The target is a DUF3305 domain-containing protein from a Candidatus Competibacteraceae bacterium: MEHDNTTIPNRFQVAVILTRQPSRSRWVSHIWKARGVVVGTQEALAQAAGQRVRSDPDGSEDYLWSGIPLHLYKDQVESYYHNLLAPQPALYVILRTQQADGPQPGAPYPVLVSASYDEANAFVESDDDAQPVAMPSEIYPWVEQFVLEHYAPERPVKRKRKNWKEDGRG

The starting binder is a 65-residue minibinder: MTKKEKLEIYLPIIKHLPPEEAASYVKDFKEENKDDPEIIEEFIRKVSYFPGYEAYIYILRRRIR

In silico complex, binder last:
Amino acid sequence: MEHDNTTIPNRFQVAVILTRQPSRSRWVSHIWKARGVVVGTQEALAQAAGQRVRSDPDGSEDYLWSGIPLHLYKDQVESYYHNLLAPQPALYVILRTQQADGPQPGAPYPVLVSASYDEANAFVESDDDAQPVAMPSEIYPWVEQFVLEHYAPERPVKRKRKNWKEDGRG
Amino acid sequence: MTKKEKLEIYLPIIKHLPPEEAASYVKDFKEENKDDPEIIEEFIRKVSYFPGYEAYIYILRRRIR
Repeated sequence: MEHDNTTIPNRFQVAVILTRQPSRSRWVSHIWKARGVVVGTQEALAQAAGQRVRSDPDGSEDYLWSGIPLHLYKDQVESYYHNLLAPQPALYVILRTQQADGPQPGAPYPVLVSASYDEANAFVESDDDAQPVAMPSEIYPWVEQFVLEHYAPERPVKRKRKNWKEDGRG
Repeated sequence: MTKKEKLEIYLPIIKHLPPEEAASYVKDFKEENKDDPEIIEEFIRKVSYFPGYEAYIYILRRRIR
């Protein structure tokens, strides 16, 4: 029986904050980290693509990226379930490196956000970066409702019975 | 970025980040706008509806001159 998806959207667009921090490394002057995911980006920033939104005197800077997809898929629902049960439920920000002709060459940019560790790990195996951030309070119930509607954990199976024919020890 | 634009950007950030991450945005807004009590009071009113708002109000009202 098909589920009615019109009552629970499986797609969301979010904003991502990346922090650029000074580095003590001789190889790089700065390191980049995902700081958080933000819901309900204001219309004035609907097209933000690496807009600096905060700077500290210590040289740290925060950048905002709007319109980043966060989608739920039925084949990831077991991963969502385990995520929600974790002490710190997370979202995984998937990052790529900007090309030389981008607005900040060599800097990372977020491609998507996932609520699934398994999905994030697949991106890492394809040479993307994945960084966990806290799951916003507005996202948790949305993921939870998706899990409740689509996740049916398999019943424990007692298949270790010796139903095999005995080999006839004579 | 104008003061109003910064307000519109900072509010959803503060609402959705964990409090320890959000506090830096609250402090930054306070410092950048300490000479404008009117926008600070608007900021206080808006964050007072957020989870964990007590810590933010404490930051904003302490020595805001």

The site lies mostly on the target's strands, where hydrophobic Ile17, Val38, Val53 and Leu64 accompany charged Arg35, Arg54, Asp56 and Asp62. A helix contributes Ala44 and Leu45, and a loop adds Pro136 and Glu138. The binder meets this surface with its first two helices and the loop between them. Every structure and outcome here is a computational prediction, and none comes from an assay.

Is binding gained or reduced with His16Ser and Ser24Glu? In the binder's first helix, His16 rests against target Val38, Val39, Pro136 and Glu138, hydrogen bonding to Glu138 and the Val39 backbone. In the second, Ser24 hydrogen bonds to target Arg35. Predicted binding is gained, by a wide margin, and this candidate becomes the current lead. Ser16 keeps those hydrogen bonds with less bulk, while Glu24 forms salt bridges with target Arg35 and Arg54, despite the nearby Asp56. Either the easier fit or the charge pairing could be responsible.

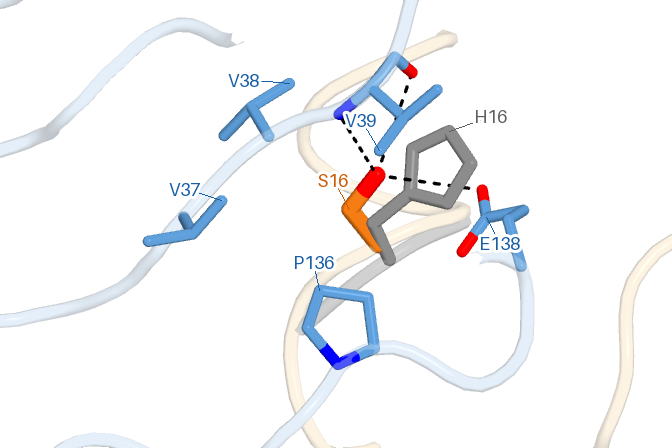
His16Ser beside target Val38, Val39, Pro136 and Glu138, with the old side chain gray, the new one orange and target residues blue. Throughout, dashed lines are the polar contacts of just the one model drawn; some don't hold up in repeat predictions, and the text doesn't count them.

What happens to affinity with Glu21Asp, Asp28Thr and Val47Leu? In the second helix, Glu21 pairs with target Arg35, and Asp28 with Arg54, close to target Asp56. Val47, in the third helix, has no lasting target contact. Predicted affinity rises, and all three mutations join the current lead. Asp21 keeps its salt bridge, Leu47 stays off the interface, and Thr28 hydrogen bonds to Arg54. Removing a negative charge near Asp56 plausibly helps, though that change is not tested alone.

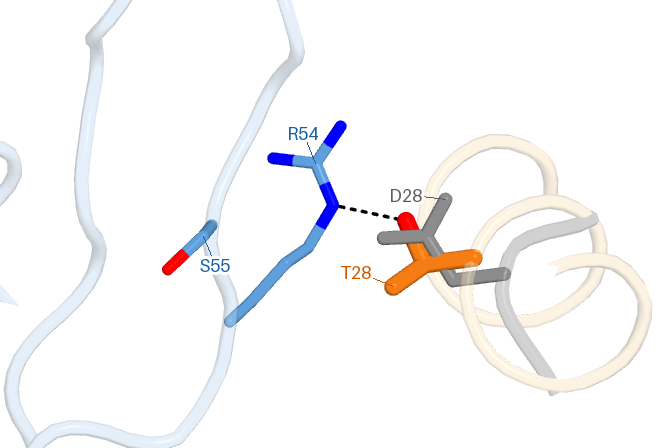
Asp28Thr with target Arg54 and Ser55.

Do Lys4Glu, Glu42Lys and Lys46Arg enhance affinity, reduce it or leave it alone? These first- and third-helix residues have no stable contact with the target. The prediction is neutral, and the lead stands. The replacements make no contacts either, which probably explains why even charge reversals pass unnoticed.

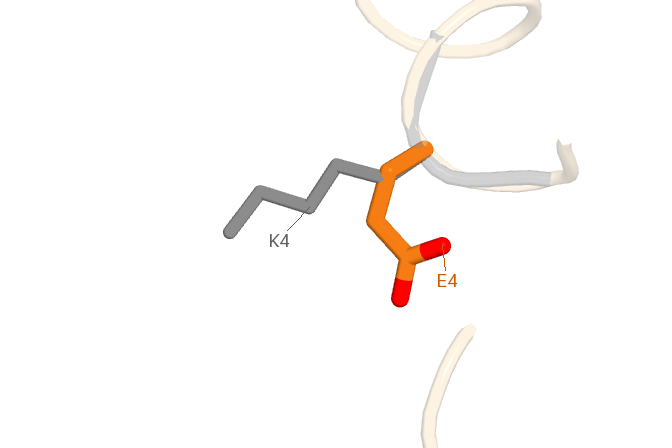
Lys4Glu, with no target residue near enough to draw.

Do Glu8Asn and Ile9His make the binder stickier? In the first helix, Glu8 is free of the target and Ile9 leans on target Ala44. No, it is predicted to be less sticky, and both are dropped. Asn8 stays clear, while His9 only grazes target Ala44, Leu45, Gln51 and Val53. A polar ring may suit this largely hydrophobic patch poorly.

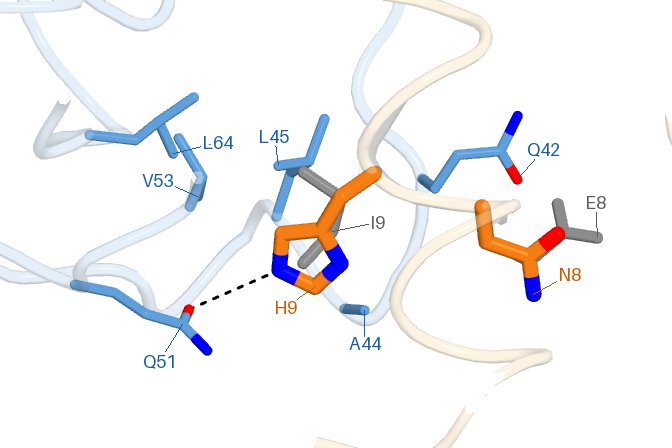
Ile9His and Glu8Asn near target Ala44, Leu45, Gln51 and Val53.

Does binding improve on the current lead with Glu8Ser, Leu17Gln and Thr28Ser? Glu8 has no regular partner, the loop residue Leu17 lies against target Arg35 and Gly36, and Thr28 hydrogen bonds to target Arg54. No, predicted binding declines sharply. Gln17 finds a hydrogen bond to the target's Val37 backbone, but Ser8 and Ser28 make only glancing contact, and binder Glu24 loses its salt bridge. The new bond apparently cannot repay the lost packing and the looser hold on Arg54.

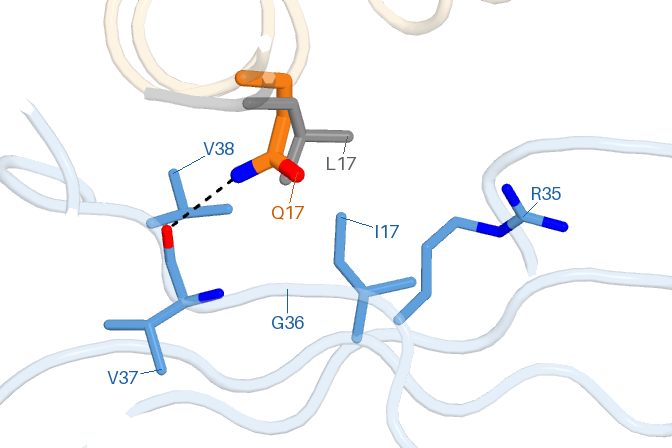
Leu17Gln with target Arg35, Gly36 and Val37.

Is binding gained or reduced with Ile9Met and Ile64Leu? Ile9 touches target Ala44, while the binder's Ile64 sits off the interface near the chain's end. Neither: predicted binding is about unchanged, so the lead stays. Met9 reaches target Leu45, Val53 and Leu64, and the other replacement remains unengaged. Binder Pro12, Leu17 and Pro18 each give up some packing, perhaps cancelling the gain.

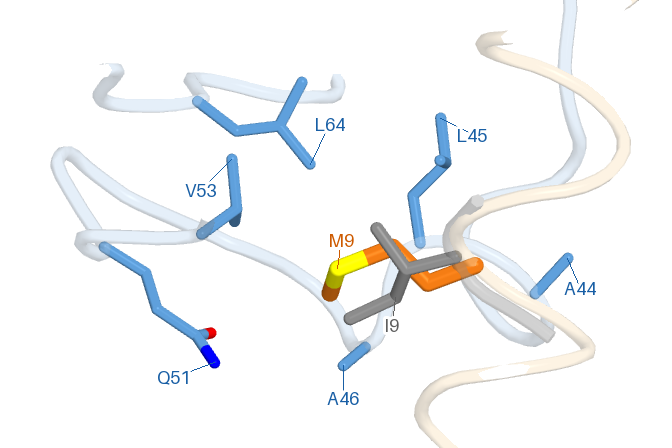
Ile9Met among target Ala44, Leu45, Val53 and Leu64.

What happens to affinity with Ile13Leu and Thr28Ile? Ile13, in the first helix, nestles against target Ile17 and Val38, and Thr28 offers its hydroxyl to target Arg54. Predicted affinity falls steeply, and the pair is discarded. Leu13 keeps the same partners, and Ile28 still touches Arg54 but cannot hydrogen bond through its side chain. That loss may matter, as may leucine's different branching, but the contacts hardly explain so large a drop.

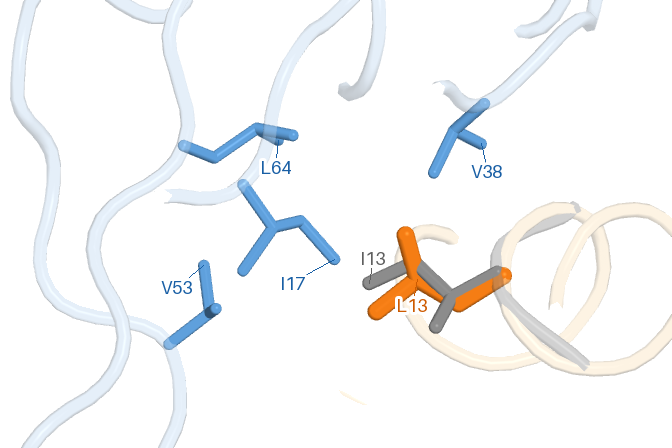
Ile13Leu facing target Ile17 and Val38.

Are Tyr10Lys and Ile13Glu enhancing, reducing or neutral? Tyr10, also in the first helix, hydrogen bonds to the backbone of target Val53, and Ile13 covers target Ile17 and Val38. They strongly reduce predicted affinity, and neither is kept. The candidate has no reliable modelled placement, so its contacts are unknown. Burying charges against a hydrophobic surface would be costly, which is a likely cause.

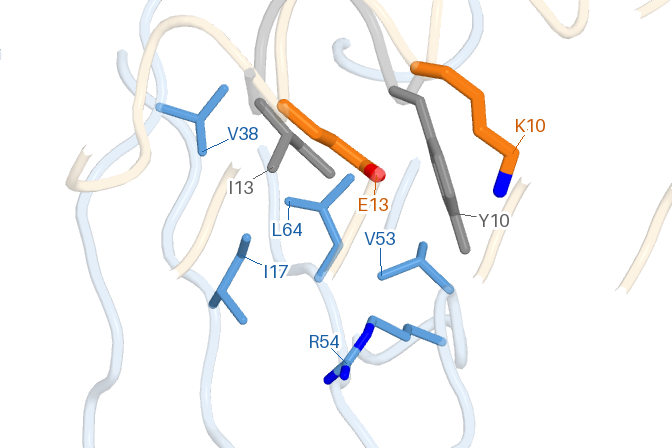
Ile13Glu and Tyr10Lys, overlaid on the lead's pose, with target Ile17, Val38 and Val53.

Do Lys15Pro and Ser16Gly make the binder stickier? Late in the first helix, Lys15 brushes target Ser137 and Glu138, while Ser16 hydrogen bonds to Glu138 and the Val39 backbone. No, the prediction is far less sticky, and the lead holds. Gly16 loses those bonds, Pro15 remains peripheral, and binder Leu17 slips off target Arg35 and Gly36. Proline and glycine both tend to destabilize helices, so the local shape may suffer too.

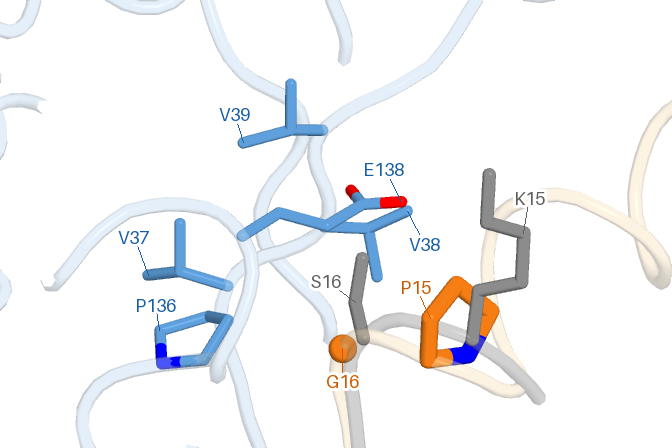
Ser16Gly and Lys15Pro near target Val38, Val39, Pro136 and Glu138.

Does binding improve with Leu17Ile, Glu24Thr and Tyr25His? Leu17 lies on target Arg35 and Gly36, and Glu24 pairs with Arg54. Its neighbor Tyr25 rests against target Arg54 and Asp62, hydrogen bonding to the latter. No, predicted binding declines greatly, and all three are set aside. The bound arrangement is too uncertain to read. Disturbing the loop and the contacts around Arg54 together may be too much, but no single mutation can be blamed.

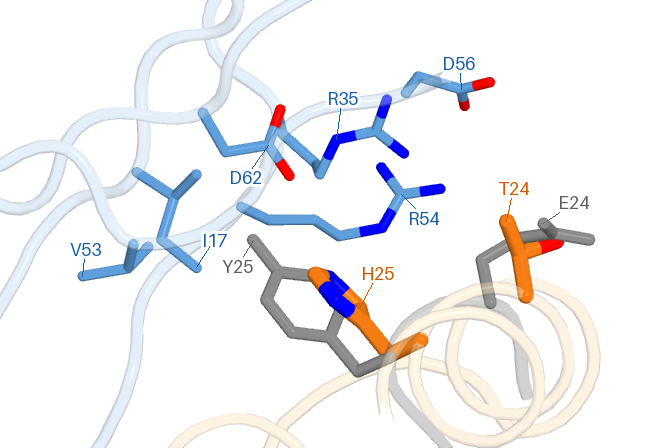
Tyr25His and Glu24Thr, overlaid on the lead's pose, with target Arg35, Arg54 and Asp62.

Is binding gained or reduced with Glu8Leu, Tyr10Trp and Ser16Arg? Glu8 is unengaged, Tyr10 bonds to the target's Val53 backbone, and Ser16 tucks against target Val38 and Pro136. Predicted binding is heavily reduced, leaving the lead in place. No trustworthy pose emerges. Tryptophan lacks tyrosine's hydroxyl, and arginine may be too long for the space serine occupies, though both explanations are conjecture.

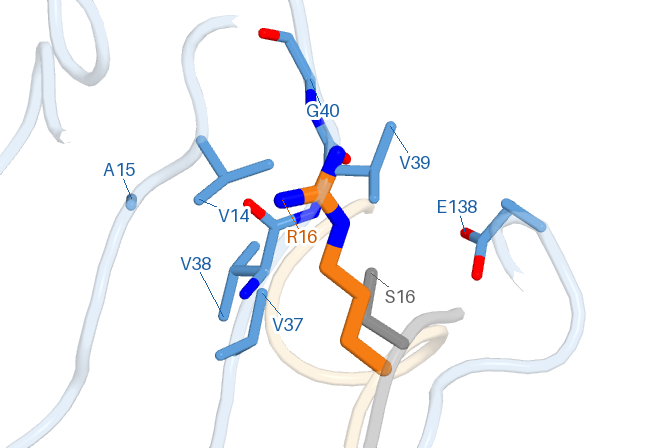
Ser16Arg, overlaid on the lead's pose, with target Val38, Val39 and Glu138.

What happens to affinity with Pro12Met and Glu42Lys? Pro12, in the first helix, touches target Leu45, and the binder's Glu42 is away from the interface. Predicted affinity holds steady, and neither is adopted. Met12 spreads across target Gly40, Thr41, Ala44 and Leu45, while Lys42 stays clear. Binder Ser16 loses its bond to target Glu138, possibly offsetting the added contact.

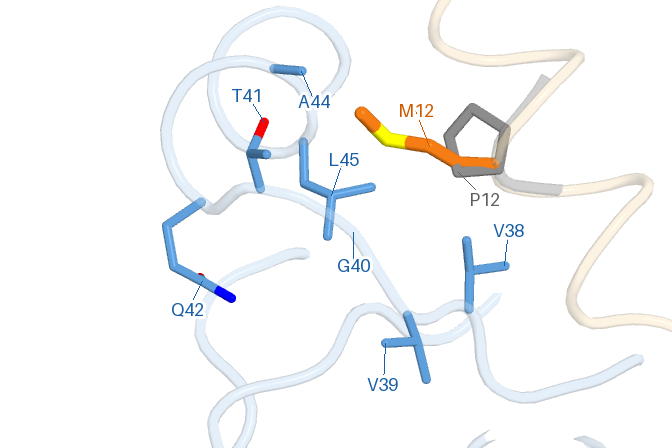
Pro12Met with target Gly40, Thr41, Ala44 and Leu45.

Are Met1Val and Ile9Val enhancing, reducing or neutral? Met1, at the binder's tip, skims target Gln51 and Arg52, and Ile9 meets target Ala44. They reduce predicted affinity and are left behind. Val1 grazes only Gln51, and Val9 makes just faint contact with target Ala44, Leu45, Val53 and Leu64. Valine may be too short for a patch that isoleucine and methionine both reach.

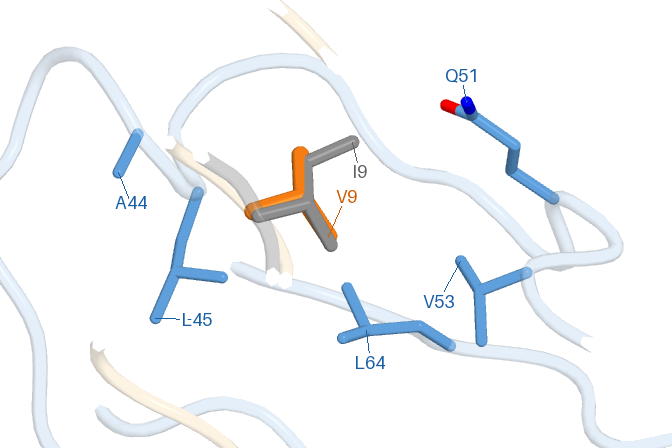
Ile9Val near target Ala44, Leu45, Val53 and Leu64.

Do Ile13Val, Lys15Arg and Glu24Gln make the binder stickier? Ile13 sits on target Ile17 and Val38, Lys15 is at the fringe by Ser137 and Glu138, and Glu24 pairs with Arg54 near Asp56. No, it is predicted to be about equally sticky, so the lead remains. Val13 keeps isoleucine's partners and its branching next to the backbone, and Arg15 stays marginal. Gln24 gives up the salt bridge but also the repulsion from Asp56, which may be an even trade.

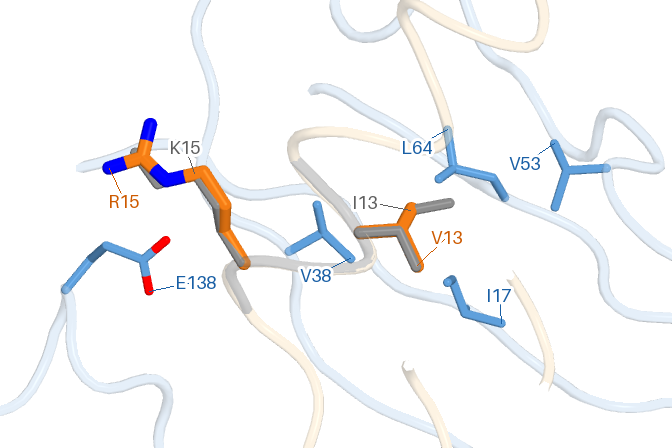
Ile13Val and Lys15Arg with target Ile17, Val38 and Glu138.

Does binding improve with Lys15Ser and Thr28Ala? Lys15 lightly touches target Ser137 and Glu138, and Thr28 hydrogen bonds to target Arg54. No, predicted binding declines, and neither carries forward. Ser15 gains a hydrogen bond to Glu138 as binder Ser16 loses its own. Ala28 still touches Arg54 but without the hydrogen bond, and binder Glu24's salt bridge disappears, suggesting that threonine helps position this arginine.

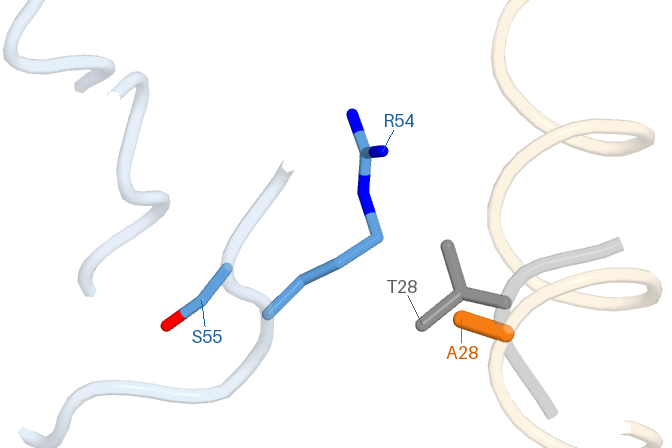
Thr28Ala with target Arg54 and Ser55.

Is binding gained or reduced with Leu17Val, Asp21Asn and Glu24Asp? Leu17 lies against target Arg35 and Gly36, Asp21 pairs with Arg35, and Glu24 with Arg54. Predicted binding is reduced, and the lead is retained. Val17 only brushes target Ile17 and Val38, Asn21 hydrogen bonds to Arg35, and Asp24 moves its salt bridge to Arg35. Binder Thr28 also loses its bond to Arg54, so looser loop packing and a less well held arginine may share the cost.

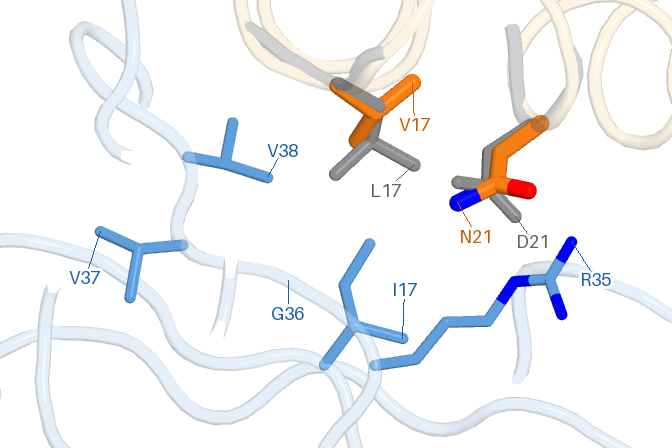
Leu17Val and Asp21Asn near target Ile17, Arg35, Gly36 and Val38.

What happens to affinity with Glu8Gln and Ile13Met? Glu8 has no settled contact, and Ile13 fits against target Ile17 and Val38. Predicted affinity falls, and both are dropped. Gln8 skims target Gln42, while Met13 keeps isoleucine's partners and adds target Val53 and Leu64. Wider contact evidently does not ensure a better fit, and this spot may prefer the compact, beta-branched shape of isoleucine or valine.

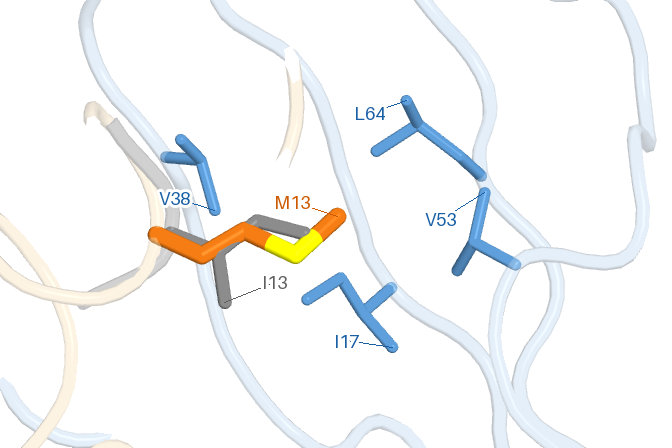
Ile13Met among target Ile17, Val38, Val53 and Leu64.

The best design overall is the second candidate, carrying His16Ser, Glu21Asp, Ser24Glu, Asp28Thr and Val47Leu. It has a confidently modelled interface and is predicted to bind far better than the start: MTKKEKLEIYLPIIKSLPPEDAAEYVKTFKEENKDDPEIIEEFIRKLSYFPGYEAYIYILRRRIR

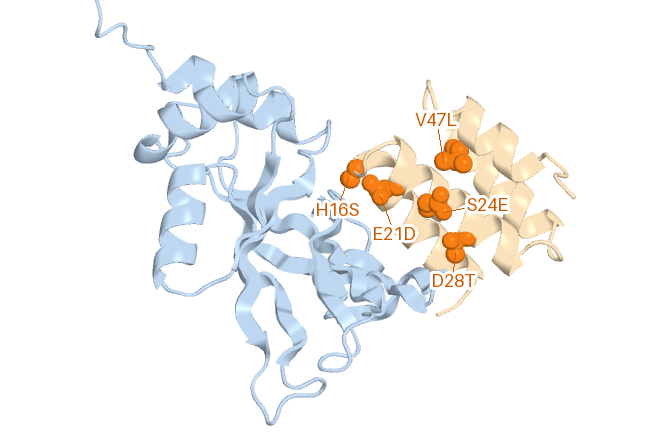
The final complex, with the target pale blue, the binder pale orange and side chains that differ from the start as orange spheres.

What does this target want? Since mutations always come in groups, each preference is an inference. Along the binder's first helix, the predictions favor isoleucine or methionine at 9, tyrosine at 10 for the target's Val53 backbone, and isoleucine or valine at 13 against target Ile17 and Val38. They favor a small hydrogen-bonding serine at 16, followed by leucine at 17 over target Arg35 and Gly36.

Along the second helix, they favor polar partners for the target's arginines: an acid at 21 for Arg35, glutamate at 24 for Arg54 (glutamine is tolerated), and uncharged threonine at 28, where Asp56 is close. Tyr25 is best kept for target Arg54 and Asp62.

The predictions disfavor polar or charged residues at 9, 13 and 17, proline at 15 together with glycine at 16, a bulky residue at 16, and serine, alanine or isoleucine at 28. Swaps away from the interface, at 4, 42, 46 and 64, appear to matter little.